A binder for this site on inositol-1-monophosphatase from Nitrososphaeria faces a mixed chemical problem. Nonpolar side chains lie among acidic and basic ones, across helices, loops and glycine-rich strands. Covering the nonpolar surface means also approaching charges and backbone groups that are costly to take out of water without a new partner.

The target sequence is: MSVLEILKECAMNVYNNTKDIIGTAEGREKFEIGAGGDVSTKIDLIAEKSVFDTLKKNAFVPNVVGEECGLVKGKDAGLIVMDGVDGTTNANCGLPFYCCSLAYSPDTNLTSVTDSVVFNLVSGDIFYASNSKGSFMNDKRLSVVKNHPLTISDMVIGLNISGLSKEHFNAISDLISSVSHIRHLGANALELCYFARGSIDAYIDIRNKIRSIDMAACYLIAKEAGGLIFDTNGRELNCQLSIDTRMSFIAVSSNEVYNWIKNFINS

The starting binder, a nanobody of 117 residues, is: EVQLVESGGGLVQPGGSLRLSCVGSGRSLSDFNLGWYRQAPGQEPEFLARIYYDGYTKYADSVKGRFTISRDLAKSTVYLQMDYLKPEDTAVYYCNALDIMEISQAWGQGTQVTVSS

Folding the sequences together gives this model.
């Protein structure tokens, strides 16, 4: 079984093992006591356990990094980067936009990710990619290119502005005032998958708060759909795939779109 | 099953230091993510620090730079070094062991820390 098929099985098992408890008191049960934002809930632990159990079943146990487990050493080469449930605030609020995000890389560089799955835990839609094989949603090939737009004001722009500092707000306020169609949906990995599908023209987060677990899977999916993903310095986005990595990014469908957006961001 | 016992609490003046210890028995502490929490009367419990399987550490912002988590697996002990203590640090301190693979956890009974001027 290929790495991609193993990741797909992992995501399906997360879905099957969590679907009946998401949004319930059982699923919100806390296992560690604290107010520091690192409290593990039962759903989070079940999701990570589902991945580990699936890896063991397939006799494929690379290193794994996840929010709950940290870094767990495996016997096989490479690294799996997981976010068992991305968008838990949406799930708790009853907003139907959250996912499972899984990536495999032979080393610890974001740009080295070779296989990715993002599973919409609400709709059952599966996004996936392998390096140089394209990216897909439910076996339909994805592309960031669509008919249009003619100006930045015609674009649909994804922005992540949760907890935005005054400094960061000032940096993007011209962009916000220039774009007619802004989306902020609350699950970063899934939002980048819709960017990869061409549903939005760009997705931007300048907060320096995106974690490697938020980005690893959707990075390859967007890249294989023809997306360009830059850091705030205009370089191709790259980072170490570690639990403490934080990043900003600008994902766009073309260099022309990047140049329009860059003119509105004050660094 | 793992059993946890905290010690090292007591009275200390503001600006002082304490080191808490948590001794585990029954299973190797290498199987767990290990953490320290505290709870003051009438307050929600507060996460302080965690040390993961591989020794990576994470801290709450409220204690970063003042508290240090460590472990000695040979002695089956996890530690919390607390420096520059403030009256706001007065609480019962608990250690926790979380087994991600079995979805199970254990808590100690707690140790009182009092910082008084």
């Amino acid at each position: 079984m290929s790495v991609l098929e193993i990741l797909k099985e992992c995501a399906m098992n997360v879905y099957n093992n969590t679907k009946d408890i998401i949004g319930t008191a059982e699923g919100r049960e806390k296992f560690e006591i604290g107010a520091g934002g690192d409290v593990s809930t039962k759903i989070d632990l079940i999701a990570e356990k589902s991945v580990f159990d699936t890896l063991k079943k397939n006799a494929f146990v690379p290193n794994v990094v996840g929010e709950e487990c940290g870094l767990v050493k495996g016997k096989d080469a490479g690294l799996i980067v997981m976010d068992g449930v991305d968008g838990t605030t949406n799930a708790n609020c009853g907003l139907p936009f959250y996912c499972c995000s899984l990536a495999y890389s032979p080393d610890t560089n974001l740009t080295s990710v070779t296989d990715s799955v993002v599973f919409n835990l609400v709709s059952g839609d599966i996004f996936y990619a392998s390096n140089s094989k394209g990216s897909f949603m439910n076996d339909k090939r994805l592309s960031v290119v669509k008919n249009h737009p003619l100006t930045i004001s015609d674009m649909v722009i994804g922005l992540n502005i949760s907890g935005l500092s005054k400094e960061h707000f000032n940096a993007i306020s011209d962009l916000i005032s220039s774009v007619s169609h802004i989306r902020h949906l609350g699950a970063n990995a899934l939002e980048l998958c819709y960017f990869a599908r061409g549903s939005i023209d760009a997705y931007i987060d300048i907060r320096n708060k995106i974690r490697s677990i938020d980005m690893a899977a959707c990075y390859l999916i967007a890249k294989e759909a023809g997306g360009l993903i830059f850091d705030t310095n205009g370089r191709e986005l790259n980072c170490q795939l570690s639990i403490d990595t934080r990043m900003s990014f600008i994902a766009v469908s073309s260099n022309e779109v990047y140049n329009w957006i860059k003119n509105f961001i004050n660094s | 099953e793992v059993q946890l016992v905290e010690s090292g609490g007591g009275l200390v003046q503001p600006g002082g230091s304490l080191r808490l210890s948590c001794v585990g028995s029954g299973r190797s502490l290498s199987d767990f993510n290990l953490g320290w929490y505290r709870q003051a009367p009438g307050q929600e419990p507060e996460f302080l620090a965690r040390i993961y399987y591989d020794g990576y550490t994470k801290y709450a912002d409220s204690v970063k730079g003042r508290f240090t988590i460590s472990r000695d697996l040979a002695k089956s002990t996890v530690y919390l070094q607390m420096d520059y203590l403030k009256p706001e640090d007065t609480a019962v301190y608990y250690c926790n062991a979380l087994d991600i693979m079995e979805i199970s956890q254990a808590w100690g009974q707690g140790t009182q820390v009092t910082v008084s001027s």

Residues are numbered sequentially along each chain, not by an antibody scheme. Every structure and outcome described here is a computational prediction, and nothing has been measured. Each round makes substitutions in the parent, the best design so far, and is judged against it.

The first round changes tyrosine 52 to isoleucine in CDR2 and isoleucine 100 to histidine in CDR3, and is predicted to weaken binding. In the parent, Tyr52 rests against target Cys69 and Gly70, and Ile100 against target Leu45, Glu68 and Cys69. The variant has no reliable pose, and the two effects cannot be separated.

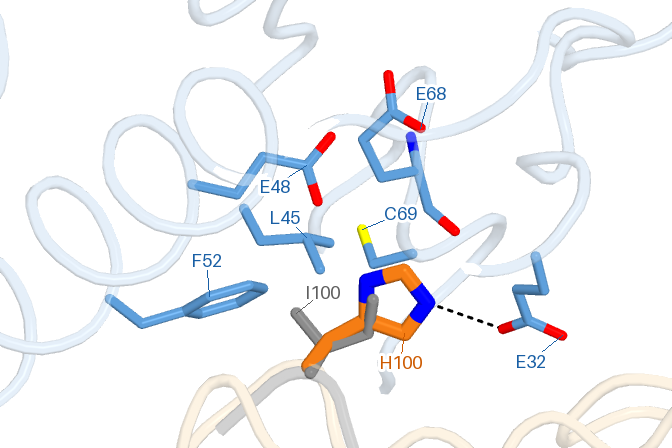
Isoleucine 100 to histidine near target Leu45, Glu68 and Cys69, with the old side chain gray, the new one orange and target residues blue. Here and below, any dashes link polar atoms that lie close in one sampled model; the text follows the consensus of the predictions, so the two can differ.

Glutamine 105 to leucine, in CDR3, is predicted to be deleterious. The glutamine lies against target Phe31 and hydrogen bonds to its backbone. A leucine side chain cannot form such a bond, which may explain why the complex is no longer modelled with confidence.

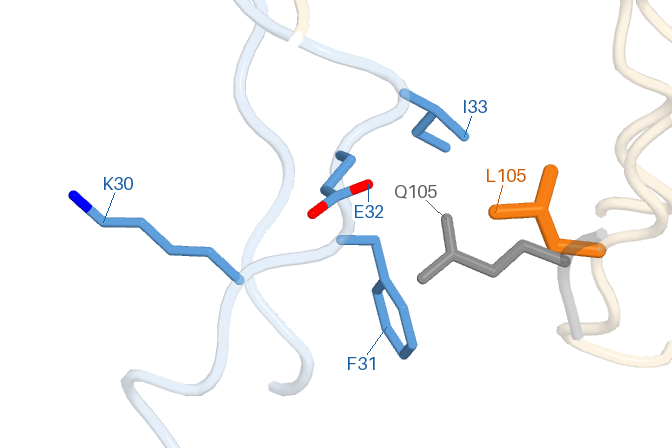
Glutamine 105 to leucine beside target Phe31 and Glu32.

Combining leucine 98 to glycine with isoleucine 103 to leucine is predicted to diminish binding. Leu98 contacts target Phe31, Glu32 and Leu45, while Ile103 reaches target Phe31, Leu45, Ile46 and Lys49. Removing one side chain and reshaping the other plausibly disrupts their shared nonpolar patch, although no dependable pose shows this.

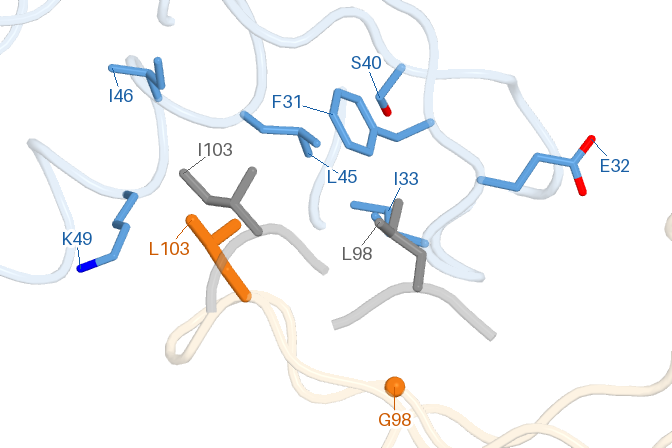
Leucine 98 to glycine and isoleucine 103 to leucine, with target Phe31, Leu45 and Ile46.

With methionine 101 to isoleucine, the nanobody is predicted to bind more weakly, and its placement becomes uncertain. This CDR3 methionine leans on target Phe52. Its long, flexible chain may reach the ring more easily than a shorter, branched one.

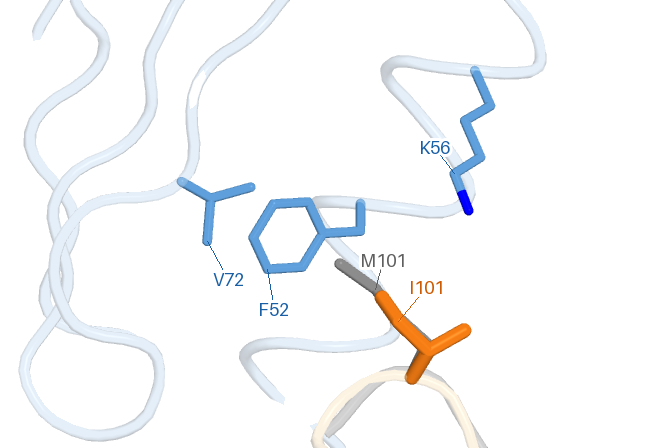
Methionine 101 to isoleucine near target Phe52.

Tyrosine 52 to tryptophan, together with leucine 98 to phenylalanine, is predicted to weaken binding. Both add bulk, the first beside target Cys69 and Gly70 and the second beside target Phe31 and Leu45. Crowding is possible at either site, but the pose is too uncertain to tell.

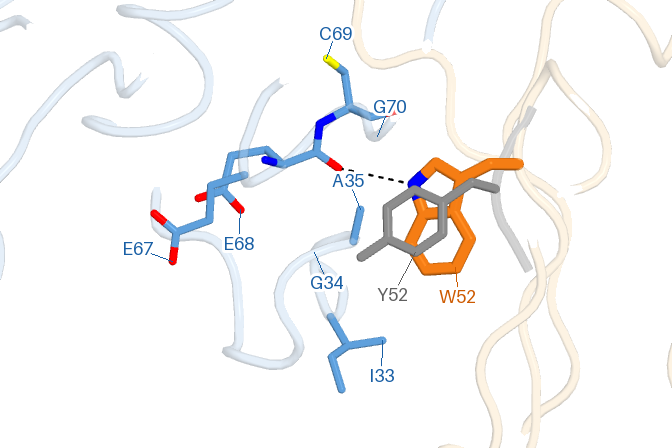
Tyrosine 52 to tryptophan near target Cys69 and Gly70.

Tyrosine 52 to glycine is predicted to be neutral. The position loses steady contact with the target, while the neighbouring binder Tyr53 gains contact with target Cys69, perhaps compensating. The ring thus appears dispensable here, but with no gain the parent is retained.

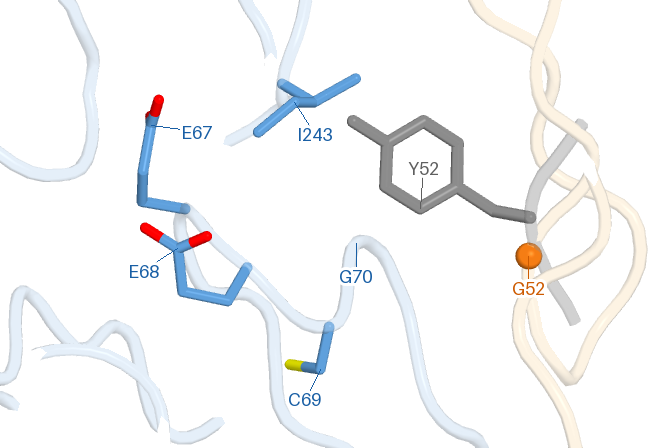
Tyrosine 52 to glycine beside target Glu68, Cys69 and Gly70.

The next round pairs arginine 50 to glutamine in CDR2 with asparagine 96 to glutamate in CDR3, and is predicted to be deleterious. Arg50 forms a salt bridge with target Glu32, whereas Asn96 only grazes target Phe31 and Glu32. No credible pose emerges. Removing a positive charge while adding a negative one near Glu32 suggests an electrostatic penalty, though neither substitution is isolated.

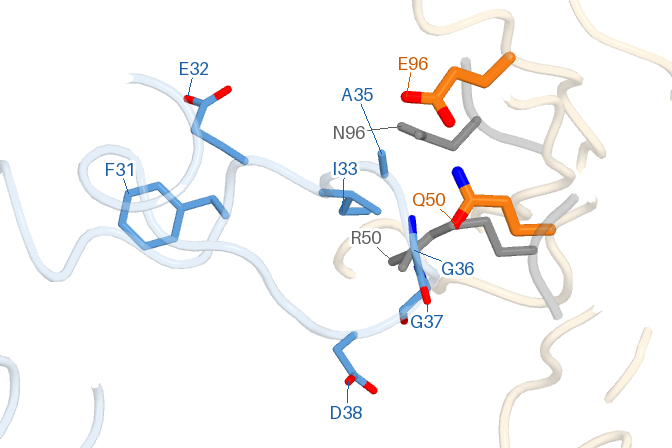
Arginine 50 to glutamine and asparagine 96 to glutamate around target Phe31, Glu32 and Asp38.

Isoleucine 100 to asparagine is predicted to diminish binding, and leaves the pose unresolved. A small amide is probably a poor substitute for the hydrocarbon covering target Leu45 and Cys69, even with target Glu68 nearby. The same reasoning would fit the earlier histidine, which is also polar.

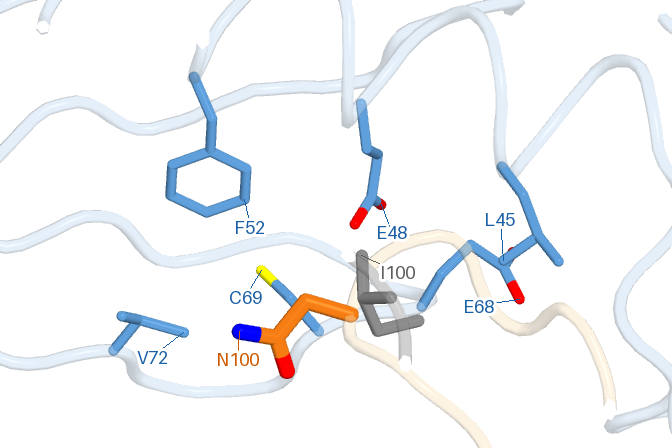
Isoleucine 100 to asparagine, overlaid on the parent's pose, with target Leu45, Glu68 and Cys69.

Asparagine 33 to isoleucine in CDR1, with tyrosine 53 to leucine in CDR2, is predicted to strengthen binding. Binder position 33 trades a hydrogen bond to the backbone of target Glu68 for packing against target Cys69. Leu53 only brushes target Val72, on which the tyrosine had rested, and binder Leu98 loses contact with target Glu32. Nonpolar cover for Cys69 may help, but the contacts do not clearly explain the gain. Both substitutions pass into the new parent.

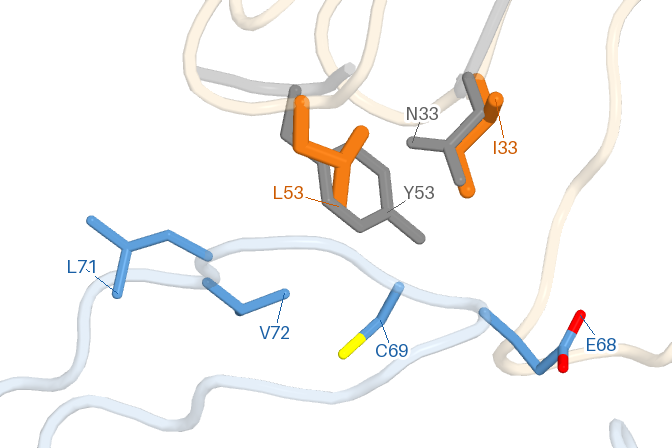
Asparagine 33 to isoleucine and tyrosine 53 to leucine, with target Glu68, Cys69 and Val72.

In this background, tyrosine 52 to histidine is predicted to weaken binding sharply. A smaller, more polar ring replaces the one lying on target Cys69 and Gly70, and no trustworthy pose remains. Lost packing alone is an unconvincing explanation, since glycine was tolerated, albeit in the previous parent.

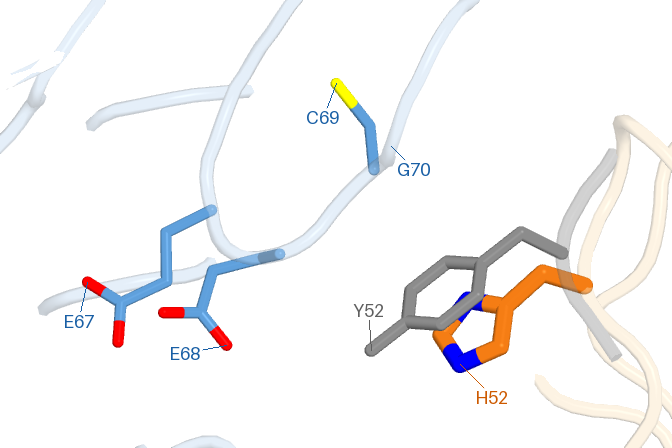
Tyrosine 52 to histidine near target Glu68, Cys69 and Gly70.

Tyrosine 52 to isoleucine, now made alone, is predicted to be strongly deleterious. The variant cannot be placed reliably, so nonpolar character is evidently not enough beside target Cys69 and Gly70. A branched side chain may fit poorly here, but the contacts leave the cause open.

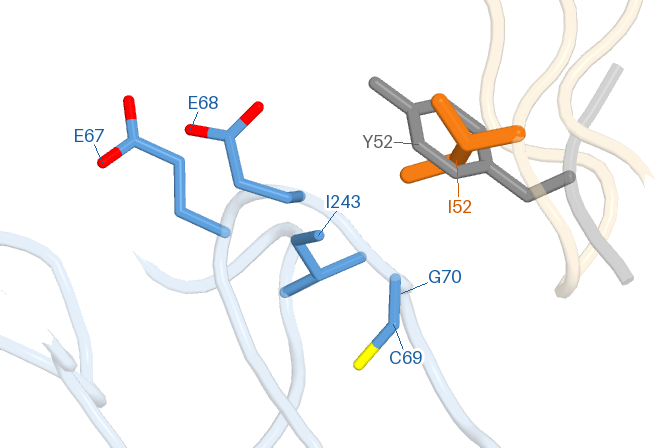
Tyrosine 52 to isoleucine near target Cys69, Gly70 and Ile243.

Glutamine 105 to isoleucine is predicted to diminish binding. Isoleucine still touches target Phe31 but loses the hydrogen bond to its backbone. Elsewhere, target Glu32 loses its hydrogen bond with binder Tyr37 and its salt bridge with binder Arg50, and binder Pro45 leaves target Ile33. Binder Ile100 gains contact with target Glu48. As with leucine, the result suggests that glutamine helps align the nanobody along this strand.

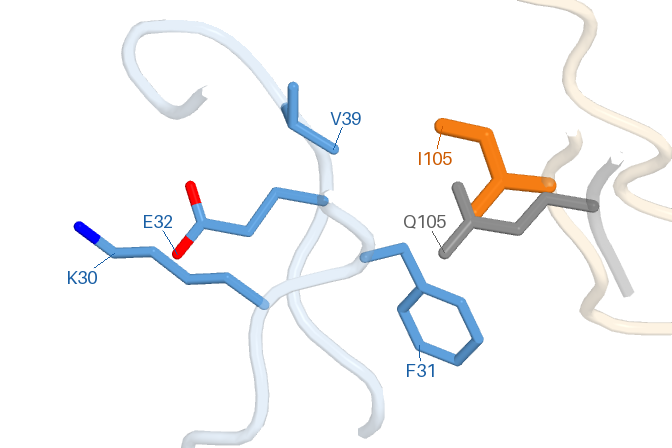
Glutamine 105 to isoleucine beside target Phe31 and Glu32.

Changing leucine 98 to tyrosine gives a design predicted to bind far more weakly, with no well-defined pose. The space that leucine fills against target Phe31 and Leu45 may not accept a large, rigid ring, consistent with the earlier phenylalanine variant.

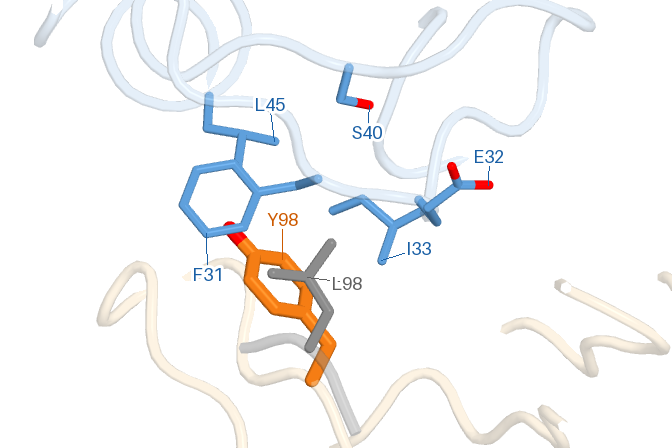
Leucine 98 to tyrosine near target Phe31, Glu32 and Leu45.

Isoleucine 103 to histidine, combined with glutamine 105 to valine, is predicted to weaken binding greatly. The first brings a polar ring to the patch around target Phe31, Leu45 and Ile46, and the second removes the amide that bonds to the Phe31 backbone. Either could be responsible, and the binding geometry is uncertain.

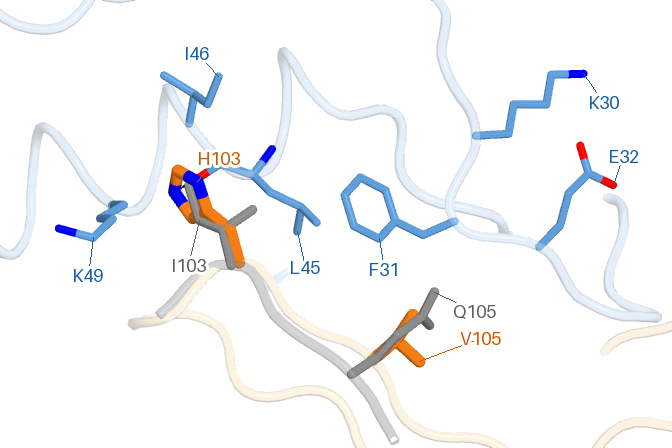
Isoleucine 103 to histidine and glutamine 105 to valine, with target Phe31, Leu45, Ile46 and Lys49.

Arginine 50 to asparagine, with tyrosine 52 to phenylalanine, is predicted to boost binding. Arg50 had paired with target Glu32 and also engaged target Asp38, including its backbone, whereas Asn50 hydrogen bonds to the backbone of target Ile33. Binder Phe52 lies on target Gly34 and Ala35, where the tyrosine lay on Cys69 and Gly70. Binder Phe47, Lys58 and Leu98 gain contacts with target Ile33, Ala35 and Glu32, respectively. Meanwhile binder Ile33 leaves target Cys69, and binder Tyr37 and Pro45 stop packing against target Ile33. The pair seems to reseat the nanobody on the strand, outweighing the lost salt bridge, and both are carried forward.

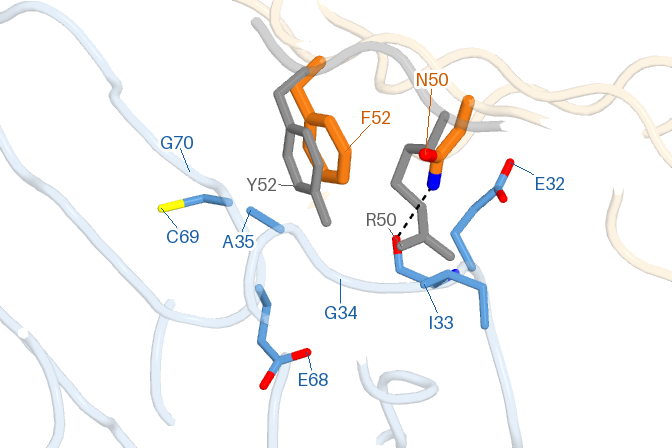
Arginine 50 to asparagine and tyrosine 52 to phenylalanine, with target Glu32, Ile33, Gly34 and Ala35.

Leucine 98 to arginine, alongside methionine 101 to isoleucine, is predicted to be severely deleterious, and no convincing pose is found. Arginine might pair with target Glu32, but it also brings charge to the surface of target Phe31 and Leu45. Its share of the loss is unclear, because Ile101, facing target Phe52, was already unfavourable alone.

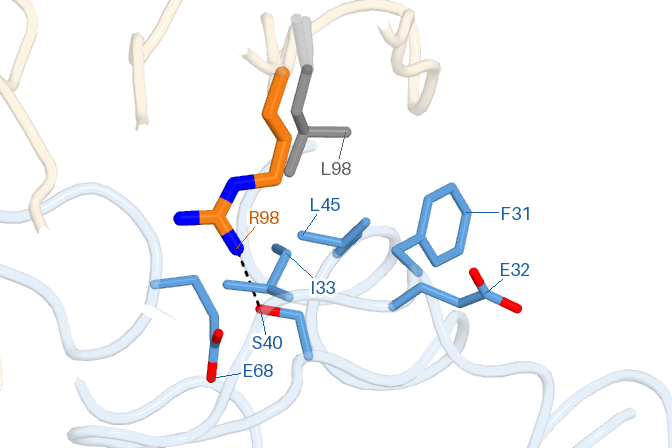
Leucine 98 to arginine near target Phe31, Glu32 and Leu45.

Asparagine 96 to lysine is predicted to be beneficial. Where asparagine simply lay against target Glu32, lysine forms a salt bridge with it and hydrogen bonds to the backbone of target Phe31. Binder Asn50 now also touches and hydrogen bonds to Glu32, and binder Tyr56 reaches target Ala35, although Leu98 parts from Phe31. Lysine plausibly restores the counter-charge lost with Arg50, an interpretation that also fits the poor showing of the Glu96 variant. The substitution is kept.

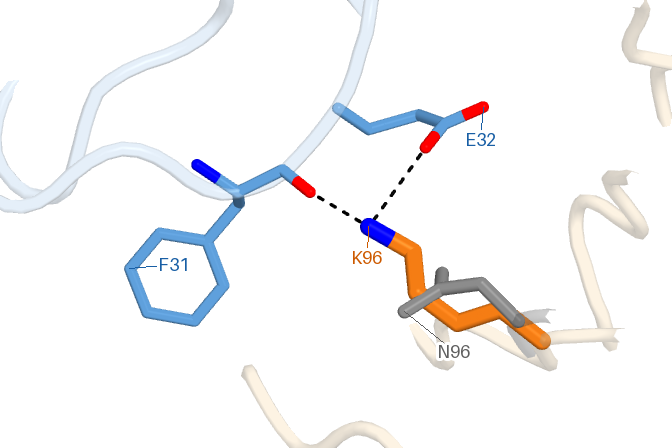
Asparagine 96 to lysine beside target Phe31 and Glu32.

This design is the best overall, carrying Ile33, Asn50, Phe52, Leu53 and Lys96. It is predicted to bind much more tightly than the starting nanobody, and its interface is modelled with confidence.

Its sequence is: EVQLVESGGGLVQPGGSLRLSCVGSGRSLSDFILGWYRQAPGQEPEFLANIFLDGYTKYADSVKGRFTISRDLAKSTVYLQMDYLKPEDTAVYYCKALDIMEISQAWGQGTQVTVSS

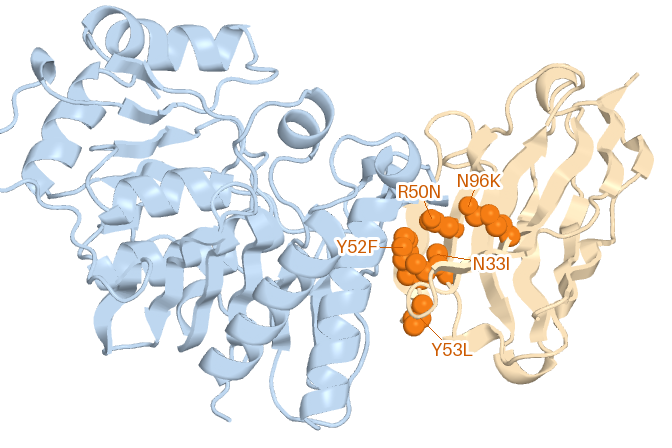
The whole final complex, with the target pale blue, the binder pale orange and side chains that differ from the start as orange spheres.

The predictions favor a binder that meets the target's strand with polar partners and its helical face with well-fitted nonpolar side chains. Target Glu32 is best served by a positive charge at binder position 96 and hydrogen bonds from Tyr37 and Asn50, with Lys96 and Asn50 also engaging the strand's backbone. On the helical side, binder Leu98, Ile100 and Ile103 cover target Leu45 and its neighbours, and a flexible Met101 reaches target Phe52. Binder Phe52, introduced together with Asn50, spans target Gly34, Ala35 and Cys69, while the unvaried Tyr56 rests on target Ile243 and hydrogen bonds to Asp244. Glutamine remains preferred at binder position 105, although in the final model it only packs against target Phe31. The predictions discourage aliphatic replacements there, polar groups at 100, branching at 101, and histidine or isoleucine at 52. They also disfavor rings at 98 and, more tentatively, other departures from Leu98 and Ile103 or added negative charge near target Glu32.